Side-chain replacements in a minibinder against a putative PIN family toxin

The target was the putative toxin-antitoxin system toxin component, PIN family, from Candidatus Amesbacteria.

Target sequence: MARVAIDSNVFVSALLFGGKPSACLKLVYEQEIIGITSDPVISETLDVLAKKFKFAIGQLEETRKLIEKNFIKVYPSITLNVSRDPDDNRILETALAGKCEFIITGDTDLLTLKKFKSILILTPSDFLKPLTDTA

Starting binder sequence: SEDFFDEFNKRILRQFIRNLKDQGLSEDEAKEYLIDAFIEFSKGVGDDDDDDFDEDELDKFIELIDEVYN

Backbone model:
Amino acid sequence: MARVAIDSNVFVSALLFGGKPSACLKLVYEQEIIGITSDPVISETLDVLAKKFKFAIGQLEETRKLIEKNFIKVYPSITLNVSRDPDDNRILETALAGKCEFIITGDTDLLTLKKFKSILILTPSDFLKPLTDTA
Amino acid sequence: SEDFFDEFNKRILRQFIRNLKDQGLSEDEAKEYLIDAFIEFSKGVGDDDDDDFDEDELDKFIELIDEVYN
Repeated sequence: MARVAIDSNVFVSALLFGGKPSACLKLVYEQEIIGITSDPVISETLDVLAKKFKFAIGQLEETRKLIEKNFIKVYPSITLNVSRDPDDNRILETALAGKCEFIITGDTDLLTLKKFKSILILTPSDFLKPLTDTA
Repeated sequence: SEDFFDEFNKRILRQFIRNLKDQGLSEDEAKEYLIDAFIEFSKGVGDDDDDDFDEDELDKFIELIDEVYN
């Protein structure tokens, strides 16, 4: 089973707006792929929901529980400075600690890397391409 | 049908719209804010082209906004 790390903005988009980000999370919930996360990635996700989308504490707690129930939480021991954006470094650290094959993100700076070590960096759309239903 | 994830998304989005209304945004302002937020957080789905932007999703957003404001 593929091991994937999911960027905070993909979490936000999936939870609020559905679409292909939601389809990626559904694969994790259905145990078709292994979702990997960390406290920094969860915290960034909740911070966006609180500050930009005005989630109340109860909604944030519900969201945290949903993520933690369905994702394997790792505890990176290495600190990276590959990107000037600390949040980009947190997702890279998470994927490395979780031995992920993929990072799923919409961040153009990360996508420009295409690959970090042996970890492929893809959009939700690109990740799902082999899973596209042909009706 | 009984997709838990769809119902969870609707509940969350409805509450977000309620929060905008409670802050004093008009229905038209809420539409603009929601559409802008949707575009911002959907950029990674289609790089230079958001053909992955589904008109059915936009209709869903408009329907939920109307529900909260009316």

All structures and effects below were computed, and none was confirmed by experiment.

1. In the starting binder, Phe8 to Leu, Phe16 to Ile, Ala37 to Glu and Gly46 to Tyr were together predicted to improve binding. In helix 1, Ile16 extended its contact from target Phe53 to Leu16 and Phe55, while Leu8 kept only target Leu66. Glu37 in helix 2 formed a salt bridge with target Lys52. Tyr46, in the following loop, lay against target Lys20 and Pro21 and hydrogen-bonded to the Lys20 backbone. No replacement could be credited alone. This design became the template, the running best on which further replacements were made.

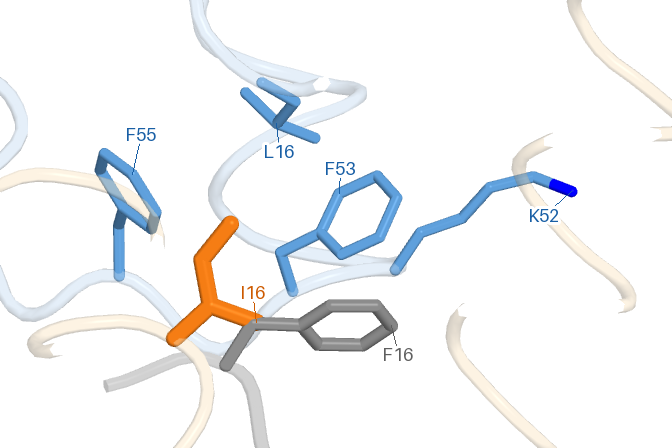
Phe16 to Ile near target Leu16, Phe53 and Phe55, with the old side chain gray, the new one orange and target residues blue. Throughout, dashed lines are the polar contacts of just the one model drawn; some don't hold up in repeat predictions, and the text doesn't count them.

2. Glu37 to Tyr scored below the template. The ring rested against target Lys52 and Phe53 but could not form the salt bridge, suggesting that a negative charge beside this lysine was worth more than added bulk. Glu37 was retained.

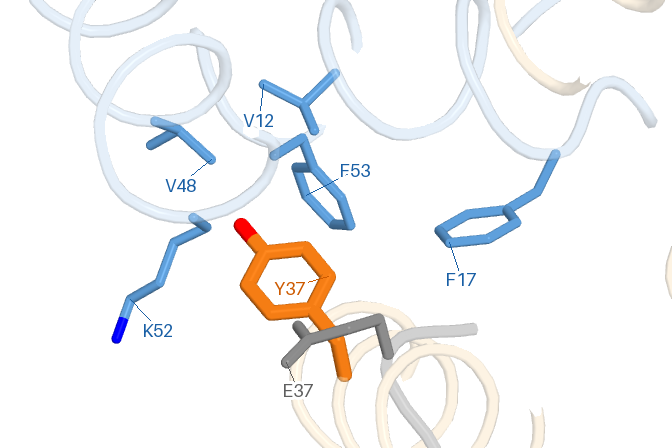
Glu37 to Tyr near target Lys52 and Phe53.

3. Asn19 to Arg, in helix 1, left predicted binding essentially unchanged. Arginine preserved hydrogen bonds to target Gln59 and the Lys54 backbone, gave up the one to the Phe53 backbone, and leaned on Ala56 instead of Lys54. These exchanges apparently balanced, and the template was kept.

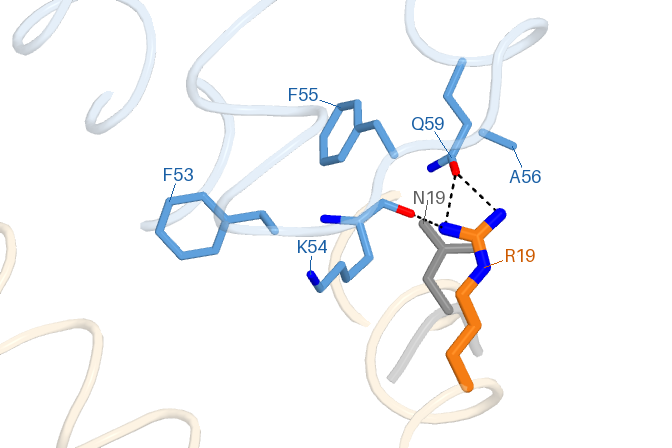
Asn19 to Arg near target Phe53, Lys54, Ala56 and Gln59.

4. Glu2 to Asp with Leu8 to Tyr was computed to be unfavorable. Asp2 gained a salt bridge with target Lys26, and Tyr8 reached target Leu15 as well as Leu66. However, binder Asn9 and Ile12 lost their contacts with that same Leu15, so the larger ring may have displaced its neighbors. Neither replacement was adopted.

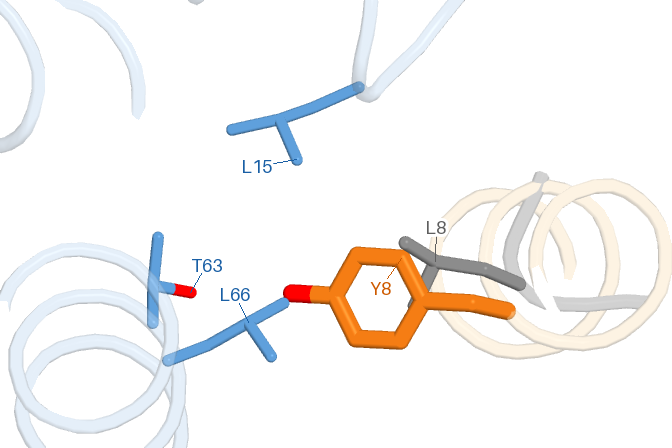
Leu8 to Tyr near target Leu15 and Leu66.

5. Tyr33 to Phe with Val45 to Met scored above the template and replaced it. Phe33, in helix 2, stayed against target Phe53 but lost the hydrogen bond to the Lys52 backbone. In the loop, valine had touched target Pro21 and Pro124; Met45 also reached Asn9, Val10 and Gly106 and made a backbone-to-backbone hydrogen bond with Ser125. The long, flexible side chain plausibly filled this site better, although it was not tested alone.

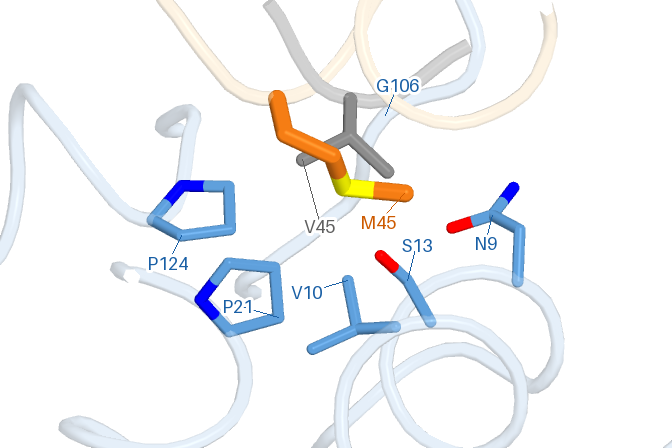
Val45 to Met near target Asn9, Val10, Pro21, Gly106 and Pro124.

6. Phe5 to Ile, Gln23 to Lys, Phe33 to Glu and Tyr46 to Leu were predicted to impair binding severely. Ile5, in helix 1, kept target Lys26 but lost Leu25 and Tyr29. Binder positions 23, 33 and 46 lost their hold on target Lys54, Phe53 and the Lys20/Ser125 pair, respectively. The cost probably reflected several of these losses, and the template stood.

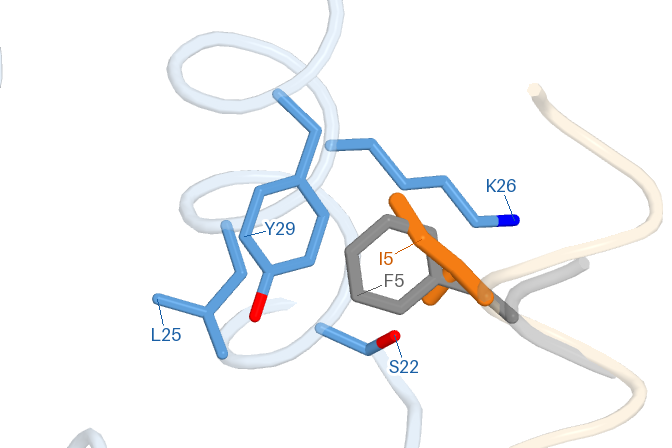
Phe5 to Ile near target Leu25, Lys26 and Tyr29.

7. Leu25 to Val in a loop and Asp56 to Ala in helix 3 together scored below the template and were dropped. Neither position had a lasting target contact before or after. Binder Asn19 no longer rested on target Lys54, but the contacts offered no clear explanation.

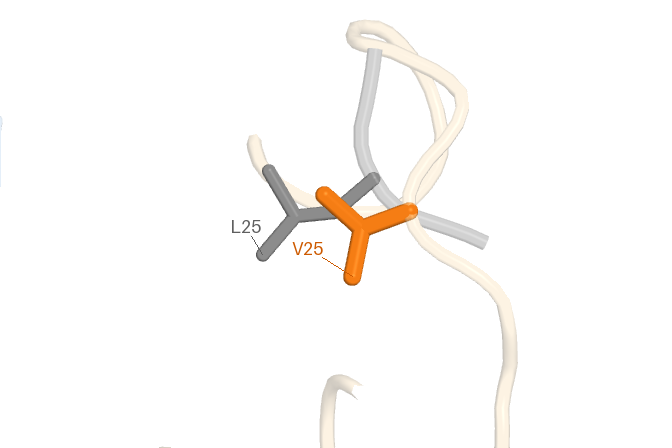
Leu25 to Val, with no target residue close enough to be drawn.

8. Phe41 to Ile with Ile65 to Thr was computed to be unfavorable and was not kept. Phe41, in helix 2, had sat among target Val12, Ser13, Phe17 and Phe53, and the smaller isoleucine no longer reached Val12. It may have underfilled this largely hydrophobic site. Binder position 65 had no stable target contact, though an effect on helix 3 remained possible.

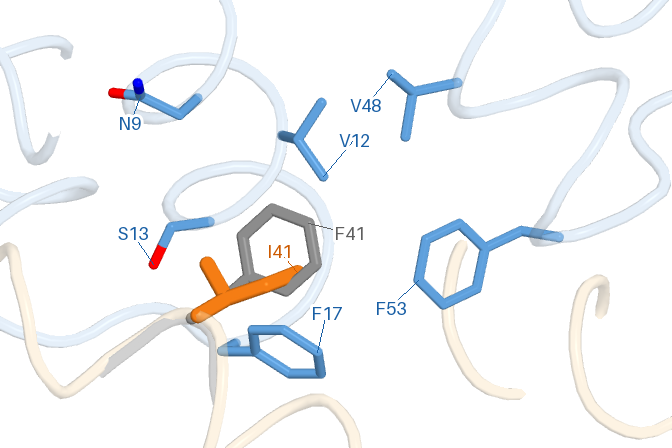
Phe41 to Ile near target Val12, Ser13, Phe17 and Phe53.

9. Combining Phe4 to Asn, Asp6 to Ala, Asn9 to Tyr and Phe38 to Asn was predicted to impair binding. Asn4 lost target Tyr29, and Ala6 stayed clear of the target. Tyr9 lay along target Leu15 to Gly18, its backbone partners for hydrogen bonding shifting from Ala14 and Leu15 to Leu16 and Phe17. Asn38 still touched target Phe17, but with a polar group. Lost aromatic packing may have outweighed the new contacts, and the design was set aside.

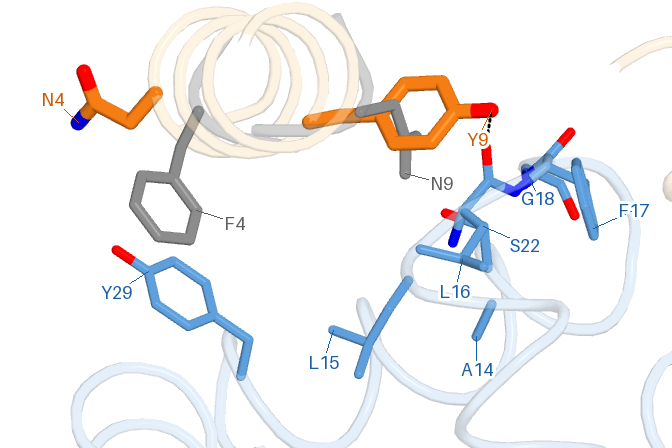
Asn9 to Tyr and Phe4 to Asn near target Ala14 to Gly18 and Tyr29.

10. Phe41 to Thr with Gly44 to Leu scored below the template, which was retained. Thr41 lost target Val12 and Phe53, again suggesting a need for bulk. In the loop, Leu44 settled against target Gly106, which glycine had only grazed, but any benefit was insufficient.

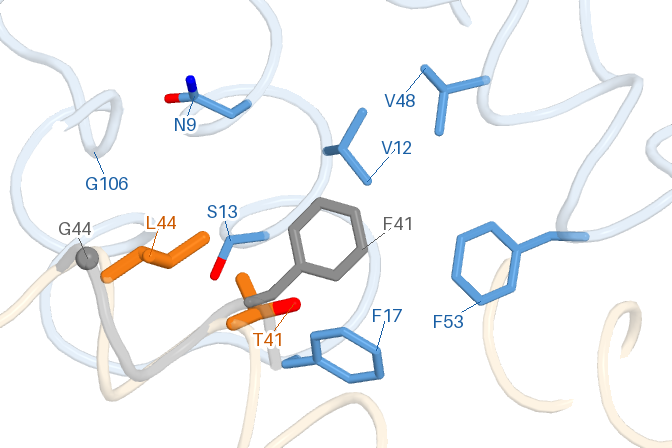
Phe41 to Thr and Gly44 to Leu near target Val12, Phe53 and Gly106.

11. Glu37 to Gln with Phe41 to Trp was computed to be about neutral. Gln37 lost the salt bridge to target Lys52 and lay against Phe17 and Phe53. Trp41 kept target Val12, Phe17 and Phe53, added Asn9 and Val48, and hydrogen-bonded to Ser13. The site thus accommodated a larger ring, whose contacts may have offset the lost charge pair. The template did not change.

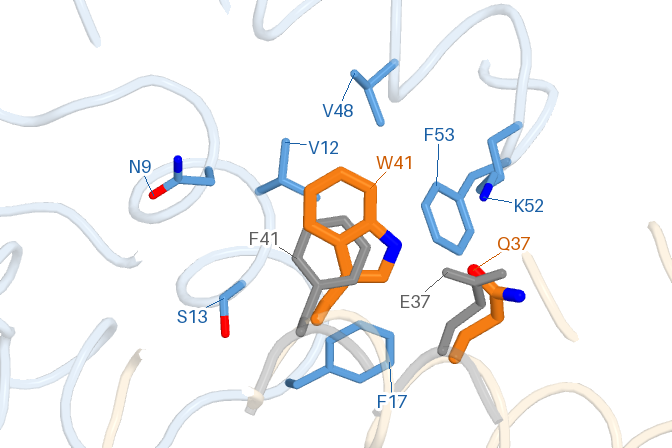
Phe41 to Trp and Glu37 to Gln near target Val12, Phe17, Val48, Lys52 and Phe53.

12. Phe4 to Leu with Phe38 to Leu was predicted to impair binding and was discarded. Leu38 still met target Phe17, but Leu4 lost Tyr29, as did the neighboring binder Phe5. Taken with design 9, this suggested that at least one of these positions needed a ring rather than just a hydrophobic group.

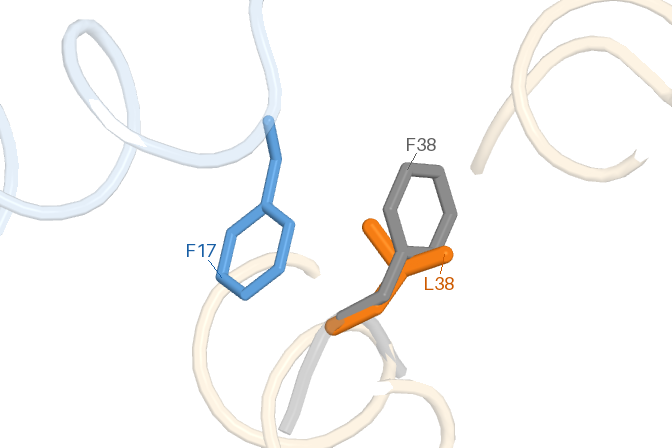
Phe38 to Leu beside target Phe17.

13. Ile16 to Glu scored above the template and was carried forward. Glutamate kept target Leu16 and Phe53, lost Phe55 and formed no salt bridge, while binder Phe41 gained contact with target Lys52. The contacts did not readily explain the gain, though longer-range attraction to target Lys52 and Lys54 was conceivable.

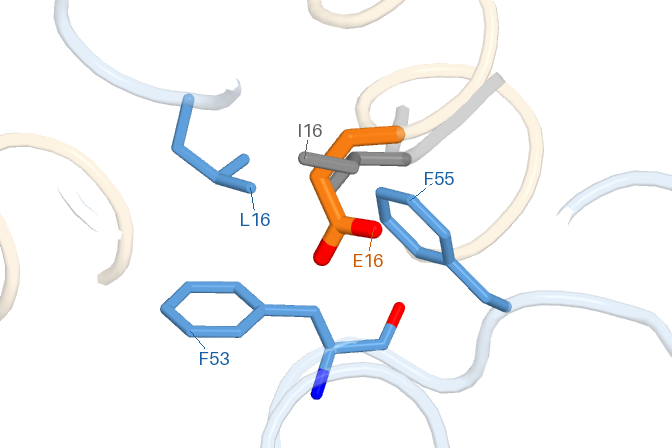
Ile16 to Glu near target Leu16, Phe53 and Phe55.

14. Asn9 to Tyr, Glu16 to Gln, Met45 to Arg and Phe61 to Ile together scored far below the template and were not adopted. Arg45 only skimmed the site that methionine had filled, probably a poor place for a charge. Tyr9 lost the hydrogen bonds to the backbone of target Leu15 and Leu16. Gln16 kept its packing and bonded to the target Phe53 backbone, but lacked the negative charge. Ile61, in helix 3, remained on target Phe17.

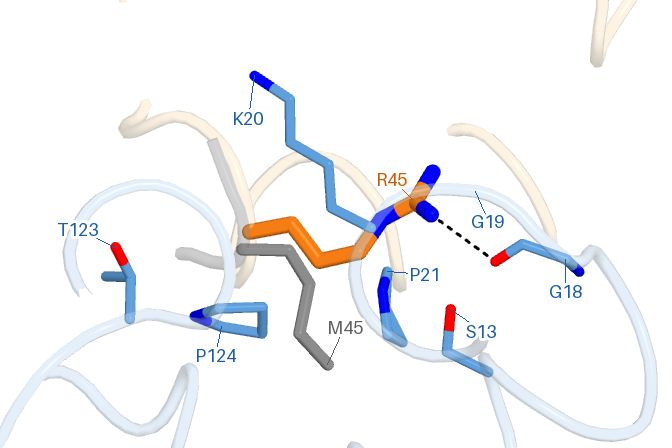
Met45 to Arg near target Ser13, Pro21, Thr123 and Pro124.

15. Phe33 to Leu with Phe61 to Tyr was computed to be unfavorable, leaving the template in place. Tyr61 still met target Phe17, whereas Leu33 lost target Phe53. As with Glu33 in design 6, removing the ring removed this contact, a likely contributor to the decline.

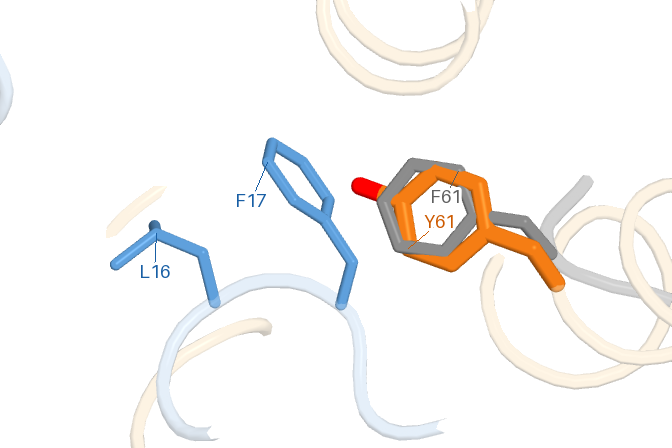
Phe61 to Tyr near target Leu16 and Phe17.

16. Phe5 to Ala with Phe61 to Ile was predicted to improve binding, giving a new template. Ala5 lost target Leu25 but kept Lys26 and Tyr29, and Ile61 stayed on target Phe17. Binder Glu57 gained a hydrogen bond to the target Gly19 backbone, while binder Asn19 lost its bonds to the target backbone. The Glu57 contact had also accompanied Ile61 in design 14, so the smaller residue may have let helix 3 approach more closely.

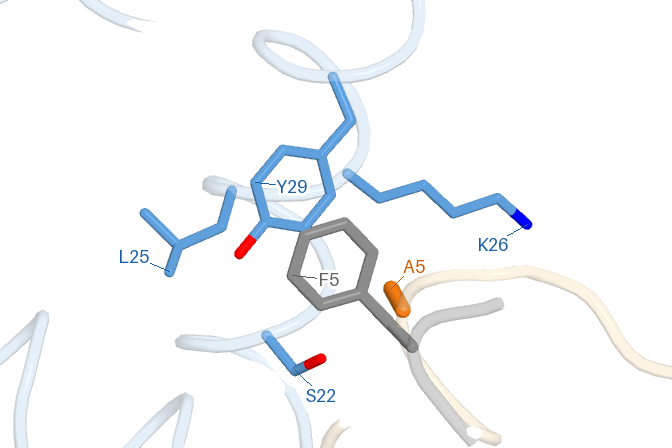
Phe5 to Ala near target Leu25, Lys26 and Tyr29.

17. Ala5 to Phe with Asp54 to Met scored below the template and was dropped. The restored ring regained target Leu25, but binder Glu57 and Asn19 lost their hydrogen bonds to target Gly19 and Gln59. Binder position 54, in a loop, had no lasting target contact in either form. The result was consistent with a preference for alanine at position 5, without isolating it.

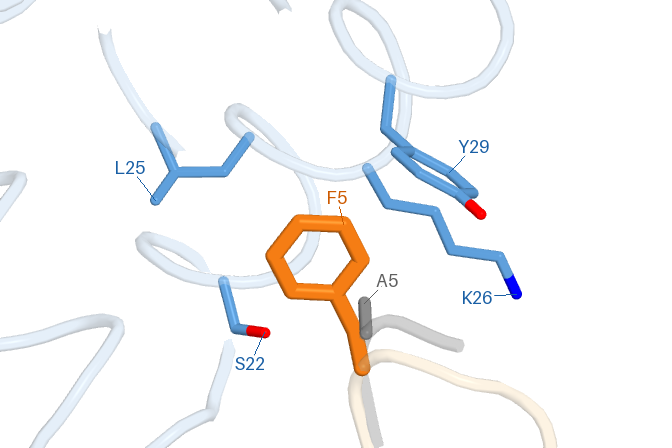
Ala5 to Phe near target Leu25, Lys26 and Tyr29.

18. Gln15 to Lys with Glu16 to Ile was computed to be strongly unfavorable, and the template was kept. Lys15 lay against target Gln59 and Ile16 regained target Phe55, while binder Phe41 lost target Lys52. Despite the added packing, the direction agreed with design 13. Removing a negative charge and adding a positive one near the target's lysines may have compounded the cost.

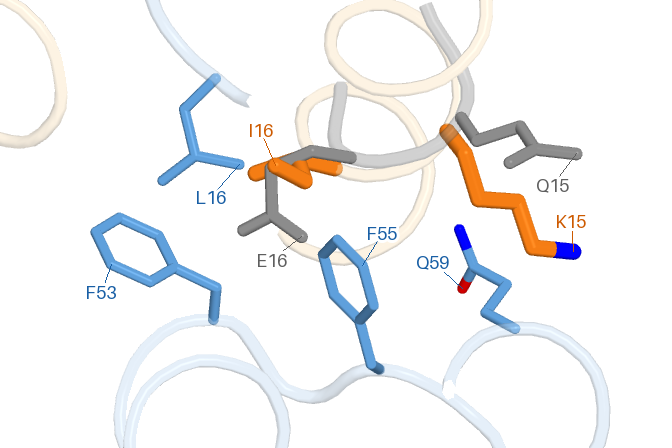
Glu16 to Ile and Gln15 to Lys near target Leu16, Phe53, Phe55 and Gln59.

Design 16 was the best overall, scoring far above the starting binder with a confidently predicted interface.

Final binder sequence: SEDFADELNKRILRQEIRNLKDQGLSEDEAKEFLIDEFIEFSKGMYDDDDDDFDEDELDKIIELIDEVYN

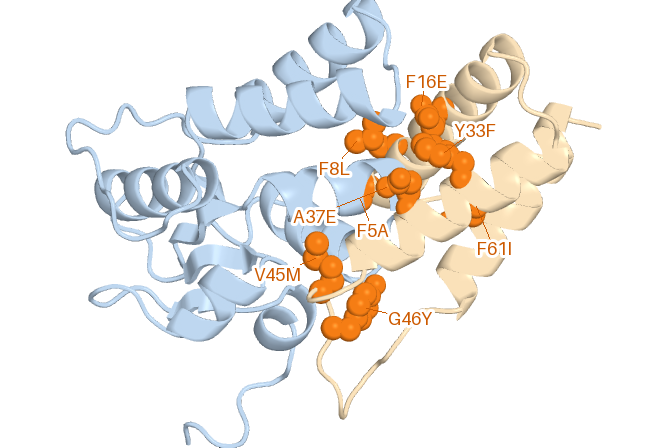
The final complex, with the target pale blue, the binder pale orange and side chains that differ from the start as orange spheres.

The predictions favored a hydrophobic center over target Phe17 and Phe53, built from a large aromatic residue at binder position 41, Phe33, Phe38 and the smaller Ile61. Glutamate was favored at binder positions 16 and 37, the latter pairing with target Lys52. In the loop, the favored residues were Met45, filling the site by target Val10, Pro21 and Pro124, and Tyr46 against target Lys20. Along helix 1, they were Phe4 and Ala5 at target Tyr29, Leu8 at target Leu66, and Asn9 bonding to the target backbone.

The predictions disfavored Tyr37, Ile16, smaller residues at position 41, Arg45, Tyr8, Tyr9 and removal of the rings at positions 4, 33, 38 and 46. Only the preferences at positions 16 and 37 were tested singly; the rest were inferred from combined replacements.